User: What is the target, and where does the binder sit?

Advisor: It is a bacterial phospholipid-binding protein of the PBP family, or possibly one domain of it. The site combines its N-terminus, short stretches of strand and neighboring loops. All structures and outcomes here are computed predictions, not measurements.

User: Here is the target: MSLTLLSGVFRHDHHIPAKYTCDGEDTSPPLEWAGIPRGTRSLALVCDDPDAPGGTFHHWAVWDLPPETTFLEEGFSSPGAPGRFPEGTNDFGRPAYGGPCPPGGHGTHHYRFRLLALDVDHLDLPADATVTQVEEAAGGHVLAETELVGHYEREG

And here is the starting nanobody: QVKLEESGGGLVQAGGSLRLSCAASGRSLSNYFVGWFRQTPGKERELVAAILRRSGSTHYADSVKGRFTISRDNAKSTVYLQMNSLKPEDTAVYYCAADGGGYFEDYWGPGTQVTVSS

A model of the two together, with the target as the first chain:
Amino acid sequence: MSLTLLSGVFRHDHHIPAKYTCDGEDTSPPLEWAGIPRGTRSLALVCDDPDAPGGTFHHWAVWDLPPETTFLEEGFSSPGAPGRFPEGTNDFGRPAYGGPCPPGGHGTHHYRFRLLALDVDHLDLPADATVTQVEEAAGGHVLAETELVGHYEREG
Amino acid sequence: QVKLEESGGGLVQAGGSLRLSCAASGRSLSNYFVGWFRQTPGKERELVAAILRRSGSTHYADSVKGRFTISRDNAKSTVYLQMNSLKPEDTAVYYCAADGGGYFEDYWGPGTQVTVSS
């Protein structure tokens, strides 16, 4: 089975409900996956927006997920739940999920949730690693990658 | 520990319908990711439809959205794929798959051929 990433609250290439955005609770969406390949020793999950005016905007990174992990529950990224797994510093400046918040009137943005199955059990990263640093450290270790894309826009 | 077996494939004219069944033995699929995949010669298997393990939500490939429906009958330990308005491009071997989570255990049926003639 190919590595497959899905959400119970939005479908690939469809609208992300406001609950998971700056216009709502800004809560991380529930995510689940299947088809983790043999040889996987850890997983990383990243989210970015390539449509942002200043270039790709990084919303979330989680790394060092155990290879048996098959889901992240809604609100997995919470300020009150430290220490479960490392989270990267997003482009809002927080080590957490930051949801869609595109400029008003800028049209539809595409938010790419990407799951990386890695052949190492650990990425050697500082606690304040950025999403880009997580992606760079994972490079060369990726056994499989999949993506789930959500849409969001805000009125001007 | 889970054995999957597909049935219901065959030859059908474009615009027709088929219902695929995936019978599970050994264990209930109620806490599994279950999906239908299809494969044409020379291409990788693609996900057609799925029922998510945790949410129970259904997902569909864009190419089949609105035409195909996945469902589950837990009493019969069976997953279905209702395929309506079939097109020649739906011709493929269809595989049922299940993943119980967390242990690199995925189960596949042997596949069933669906052929859609114009």
């Amino acid at each position: 089975m190919s590595l497959t990433l899905l959400s119970g609250v939005f479908r690939h290439d469809h609208h992300i409900p406001a609950k998971y955005t700056c216009d709502g609770e800004d809560t991380s969406p529930p995510l689940e996956w299947a088809g983790i390949p043999r040889g996987t020793r850890s997983l990383a999950l990243v989210c970015d927006d390539p449509d942002a005016p200043g270039g790709t905007f990084h919303h979330w990174a989680v790394w060092d997920l155990p290879p048996e992990t098959t889901f992240l529950e809604e609100g997995f990224s919470s300020p009150g739940a430290p220490g479960r797994f490392p989270e990267g510093t997003n482009d809002f400046g927080r080590p957490a999920y930051g949801g869609p918040c595109p400029p008003g009137g800028h049209g539809t943005h595409h938010y790419r949730f990407r799951l990386l199955a890695l052949d190492v059990d650990h990425l050697d990263l500082p606690a304040d690693a950025t999403v880009t640093q997580v992606e760079e450290a994972a490079g060369g270790h990726v056994l499989a990658e999949t993506e789930l894309v959500g849409h969001y826009e805000r009125e001007g | 520990q889970v054995k999957l077996e597909e049935s219901g494939g065959g030859l059908v004219q474009a615009g027709g319908s088929l219902r695929l069944s995936c019978a599970a033995s050994g264990r209930s699929l109620s806490n599994y990711f279950v999906g239908w995949f299809r494969q044409t010669p020379g291409k990788e298997r693609e996900l057609v439809a799925a029922i998510l393990r945790r949410s129970g939500s259904t997902h569909y490939a864009d190419s089949v959205k609105g035409r195909f429906t996945i469902s589950r009958d837990n009493a019969k330990s069976t997953v279905y794929l209702q395929m309506n308005s079939l097109k020649p491009e739906d011709t493929a071997v269809y595989y049922c798959a299940a993943d119980g989570g967390g242990y690199f255990e995925d189960y596949w049926g042997p596949g069933t051929q669906v052929t859609v003639s114009s």

How do they meet?

Advisor: Numbering each chain sequentially, binder CDR2 lies against target L6, E32 and F71, while CDR3 reaches target I36 and P67. Binder F33, F37 and W108 surround target M1. Substitutions always refer to the binder.

User: What happens with L52K+R54G?

Advisor: Predicted affinity is far lower, so the start remains the working design. In CDR2, L52 lies against target L6 and E32, and R54 against target E32 and F71. The candidate has no reliable pose, but adding charge beside a leucine and removing a long side chain could both hurt.

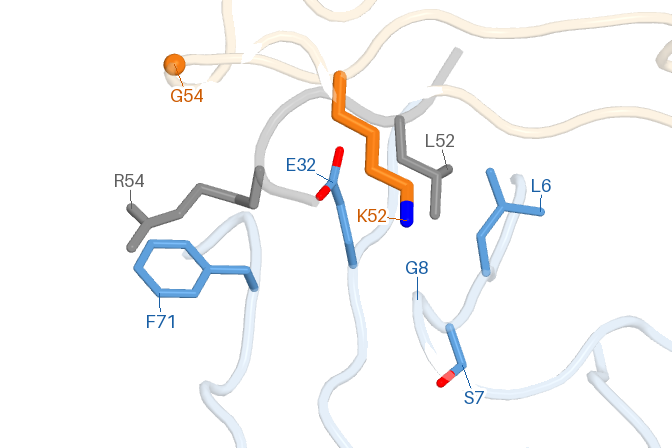
L52K+R54G near target L6, E32 and F71, with old side chains gray, new ones orange and target residues blue. Here and below, any dashes link polar atoms that lie close in one sampled model; a bond that most other predictions lack is treated as absent in the text.

User: And F33R+R54N?

Advisor: This ranks far lower too, again without a dependable pose. F33 in CDR1 covers target M1 and A34, a nonpolar patch that probably suits arginine poorly, though shortening R54 may also contribute.

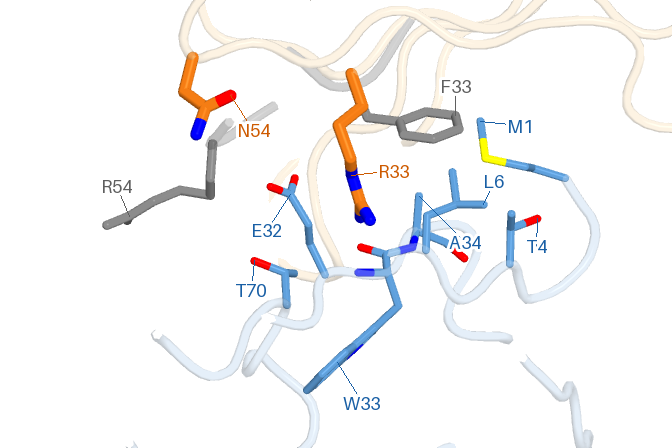
F33R+R54N in an overlay near target M1, E32 and A34.

User: What about S55D+Y103P?

Advisor: The pair is predicted to improve binding and becomes the working design. Y103 in CDR3 has no stable contact, whereas proline nestles against target I36 and P67. In CDR2, position 55 gives up its hydrogen bonds to target E32, and binder R53 gains a salt bridge to that glutamate. Either change could be responsible.

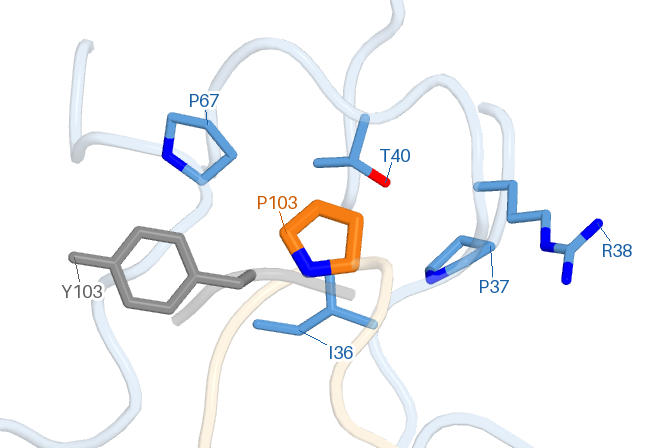
Y103P in an overlay near target I36 and P67.

User: How does F33L+A50V+A98T fare?

Advisor: It ranks lower and is dropped. F33 rests against target L6 and A34, while leucine only grazes target E32 and A34. V50 remains marginal at target L6, and T98 loses a faint contact with target M1. Binder L47 also leaves target L6, so looser nonpolar packing may be the cost.

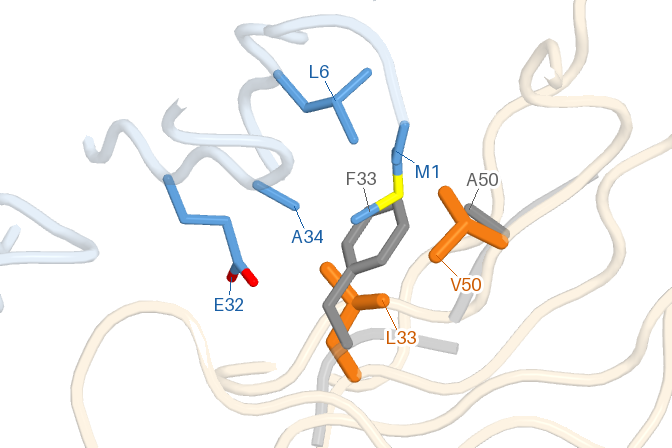
F33L+A50V near target M1, L6, E32 and A34.

User: What does F33Y+G101Y do?

Advisor: It is predicted to impair binding severely, and no pose is trustworthy. The substitutions add a hydroxyl near target L6 and A34, and a large ring where a CDR3 glycine brushes target T70. Crowding at either place is plausible.

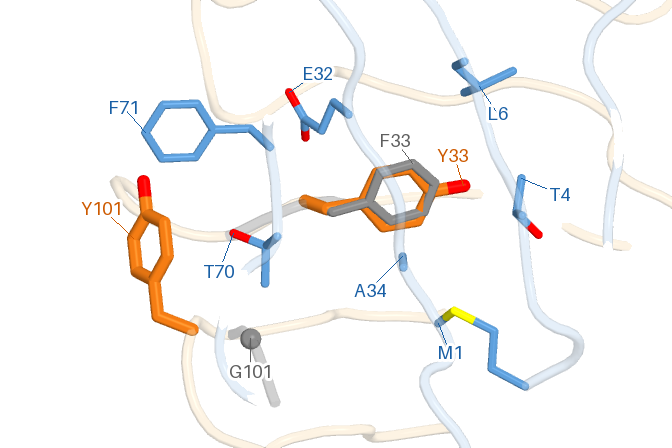
F33Y+G101Y in an overlay near target L6, A34 and T70.

User: And G102A+P103Y?

Advisor: The ranking is about the same, so the working design stays. A102 loses glycine's light contacts around target I36 and P67, and tyrosine only skims target P67. Proline's packing therefore seems dispensable here.

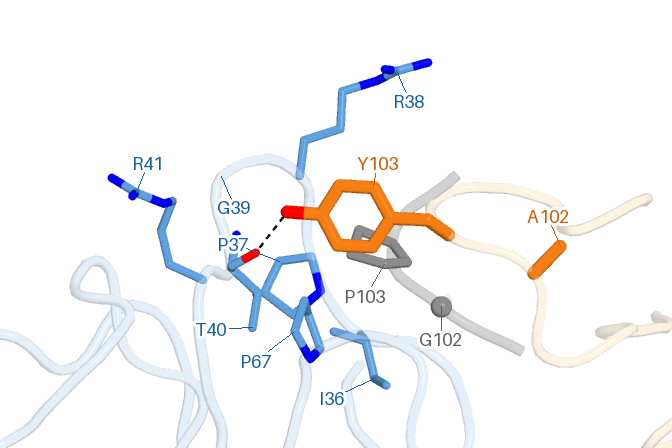
G102A+P103Y near target I36 and P67.

User: What about D55Y+G102E?

Advisor: Predicted affinity hardly moves, and neither is kept. Position 55 trades a glancing contact with target G8 for equally faint ones with target P30 and E74. E102 finds no lasting partner. Binder P103 shifts to target E68 while F104 takes over target I36, suggesting that CDR3 can rearrange.

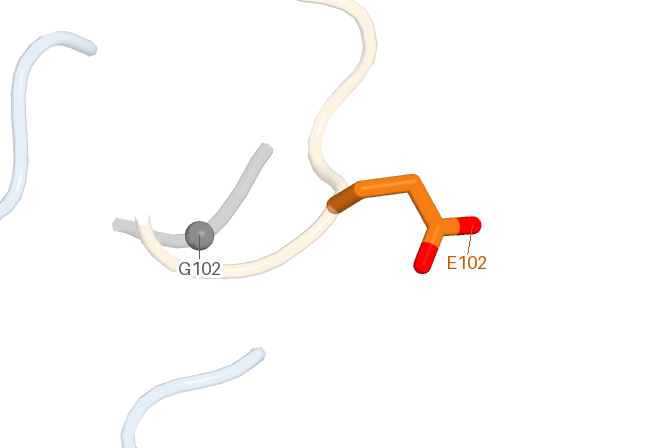
G102E in an overlay, with no target residue close enough to draw.

User: How about F33L+R54L?

Advisor: It ranks level with the working design, which stays. L33 moves from target L6 and A34 to E32. L54 retains the backbone hydrogen bond to target E32 and the contact with target F71, so position 54 appears to need no positive charge.

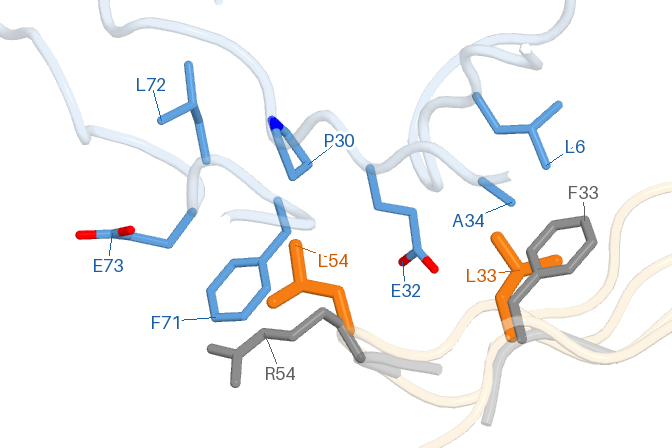
F33L+R54L near target L6, E32, A34 and F71.

User: What follows from P103D+F104S?

Advisor: Predicted binding is essentially unchanged, and the pair is set aside. Proline's packing against target I36 and P67, and phenylalanine's against target R38, give way to faint contacts. The contacts do not explain why this costs so little.

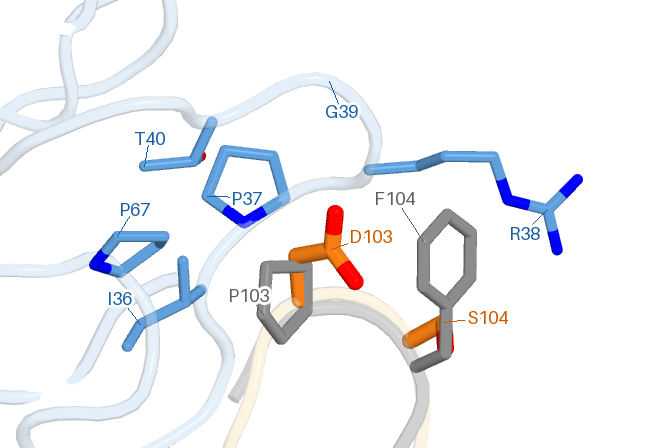
P103D+F104S near target I36, R38 and P67.

User: And Y32F+E105D?

Advisor: Predicted affinity is higher, and both enter the working design. Neither position 32 in CDR1 nor 105 in CDR3 touches the target consistently, before or after, so contacts offer no explanation. An effect on loop shape is possible.

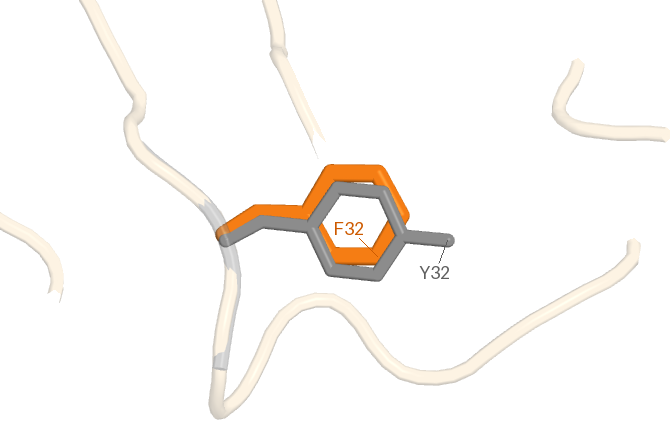
Y32F, with no target residue close enough to draw.

User: What about F33I+G102D+D106G?

Advisor: This candidate ranks lower and is discarded. I33 keeps target M1 and A34 but exchanges L6 for E32, and D102 has no stable partner. Glycine removes D106's packing and hydrogen bond with target M1. Binder R53 also loses its salt bridge as D55 approaches the like-charged target E32. Several losses may add up.

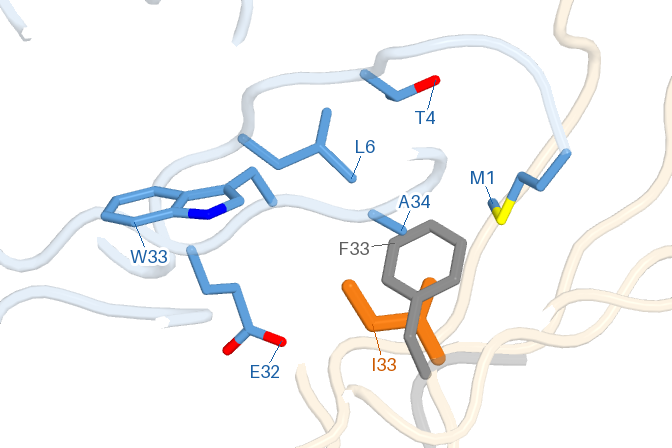
F33I near target M1, L6, E32 and A34.

User: How does H59R+F104D compare?

Advisor: It ranks about equally and is not adopted. In CDR2, R59 trades histidine's packing against target L6 and S7 for G8 and R11, still hydrogen bonding to the target backbone. D104 adds a salt bridge to target R38 and a backbone hydrogen bond with target I36. Binder R53 loses its bridge to target E32, so gains and losses may cancel.

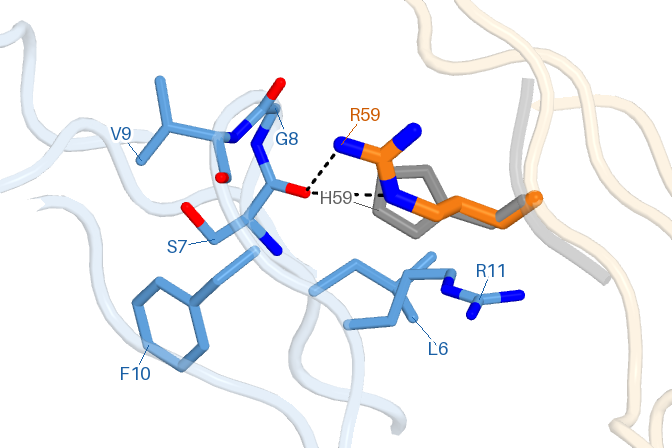
H59R near target L6, S7, G8 and R11.

User: And R53Y+F104E?

Advisor: These are predicted to impair binding, so both are dropped. Y53 preserves contact with target E32 and T70 but cannot form arginine's salt bridge. E104 gains a bridge to target R38, though without the backbone bond to target I36 that aspartate makes. The exchange appears unfavorable overall.

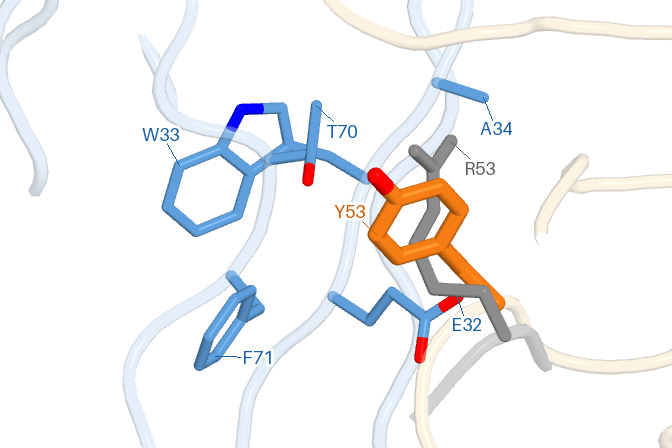
R53Y near target E32 and T70.

User: What happens with L52D+A98L+P103L?

Advisor: Predicted affinity falls sharply, with no credible pose. D52 would put a negative charge beside target E32, which may repel it. The leucines add bulk near target M1 and I36, so the cause is not isolated.

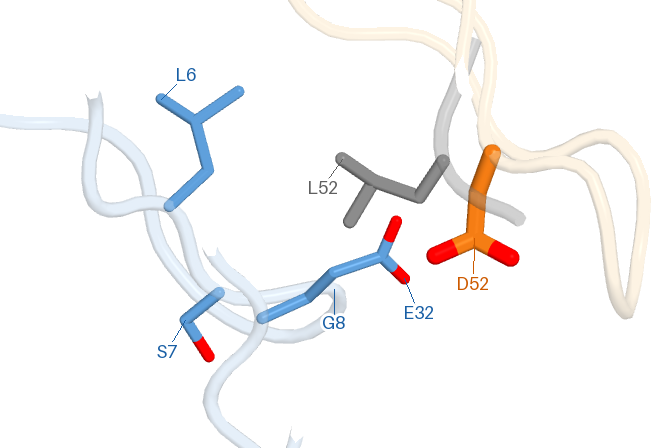
L52D in an overlay near target L6 and E32.

User: What about S57T+F104D?

Advisor: It ranks higher and becomes the working design. In CDR2, threonine's extra methyl accompanies firmer contact with target G8. Where phenylalanine simply leans on target R38, D104 again adds the salt bridge and the backbone bond to target I36. Since F104D with H59R ranks level, its partner seems to matter.

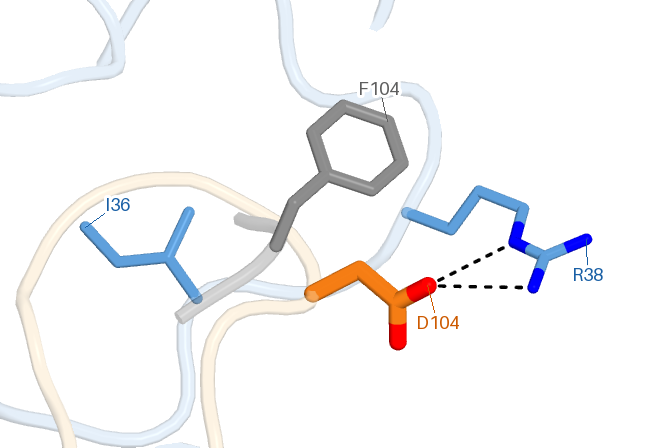
F104D near target I36 and R38.

User: And L52N+A97W+D104I?

Advisor: The candidate ranks far lower. N52 exchanges contact with target L6 for a hydrogen bond to target E32. W97 presses against target M1 and A34, where alanine scarcely reaches M1. I104 still touches target R38 but loses the salt bridge and backbone bond. Binder R53 and R54 also lose backbone bonds to target E32, perhaps because the tryptophan displaces the interface.

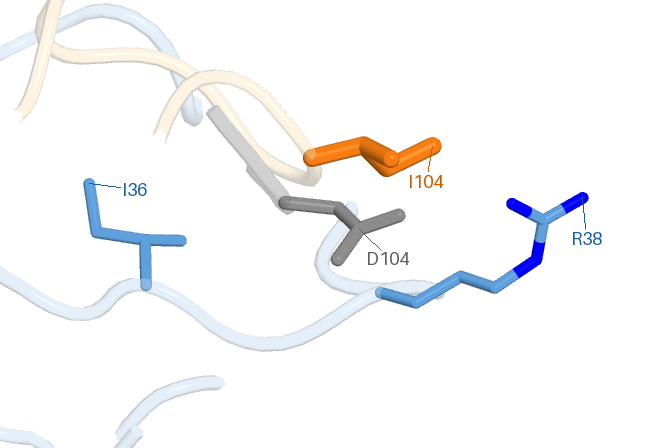
D104I near target I36 and R38.

User: How does D55S+P103Y+D104F do?

Advisor: Predicted affinity is much lower, so the working design stands. S55 regains its hydrogen bonds to target E32, and Y103 bonds to target T40's backbone while leaving target I36. F104 forfeits the salt bridge to target R38 and the backbone bond to target I36, which may outweigh those gains.

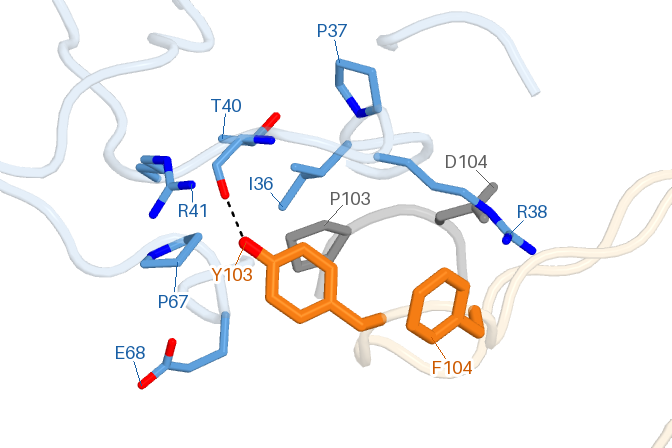
P103Y+D104F near target I36, R38, T40 and P67.

User: What about L52N+P103W+D106T?

Advisor: Together they are predicted to improve binding and are carried forward. N52 again leaves target L6 and hydrogen bonds to target E32, as does binder H59, while R53 loses its backbone bond there and its contact with target T70. W103 lies against target I36 and R38, replacing proline's contacts with I36, T40 and P67. T106 preserves aspartate's packing and hydrogen bond with target M1. No substitution can take sole credit, but L52N is evidently tolerated here.

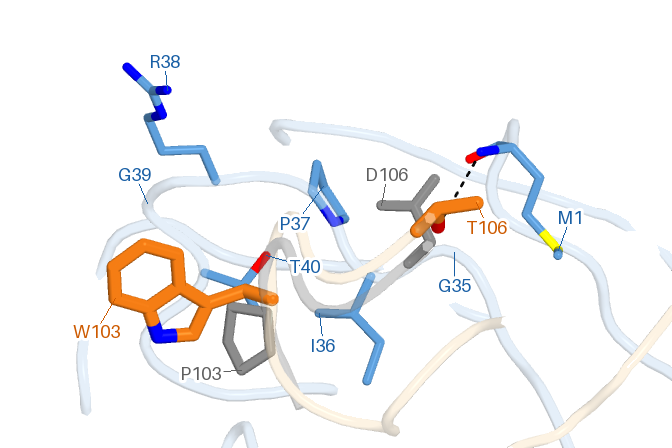
P103W+D106T near target M1, I36 and R38.

User: Which design is best overall?

Advisor: That last candidate, which ranks far higher than the start and has a confidently predicted interface. Relative to the start, it carries Y32F+L52N+S55D+S57T+Y103W+F104D+E105D+D106T.

Its sequence is: QVKLEESGGGLVQAGGSLRLSCAASGRSLSNFFVGWFRQTPGKERELVAAINRRDGTTHYADSVKGRFTISRDNAKSTVYLQMNSLKPEDTAVYYCAADGGGWDDTYWGPGTQVTVSS

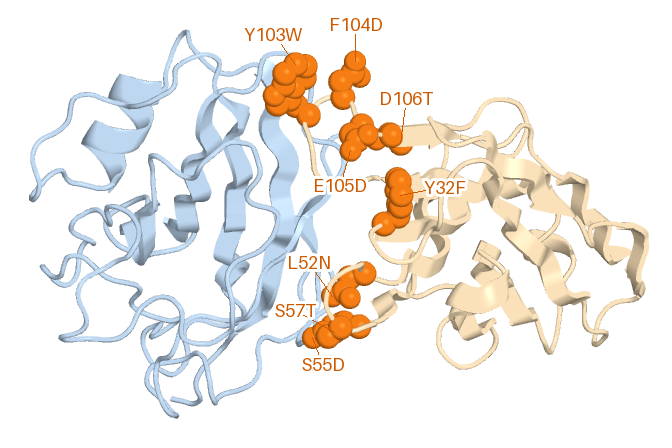
The final complex, with the target pale blue, the binder pale orange and side chains that differ from the start as orange spheres.

User: What does this target want from a binder?

Advisor: The predictions favor nonpolar cover for target M1, L6 and A34, supplied by binder F33, F37, L47 and W108. Phenylalanine is the safest choice at 33, although leucine can be tolerated. Aspartate or threonine at binder 106 holds target M1's backbone.

Around target E32, they favor an uncharged residue at binder 52, leucine or asparagine, with H59 as a hydrogen bond partner and arginine retained at 53. Binder 54 seems to need enough side chain to reach target F71, as arginine and leucine do.

Along target G35 to R38, they favor binder D99 bonding to the backbone, tryptophan or proline packing at 103, and aspartate at 104 pairing with target R38. At the edge, binder D62 pairs with target R11.

Candidates with charge at binder 52, arginine or tyrosine at 33, small residues at 54, large rings at 97 or 101, or a hydrophobic replacement for D104 all rank far lower. These are best avoided, though each comes with other substitutions, so its individual effect remains an inference.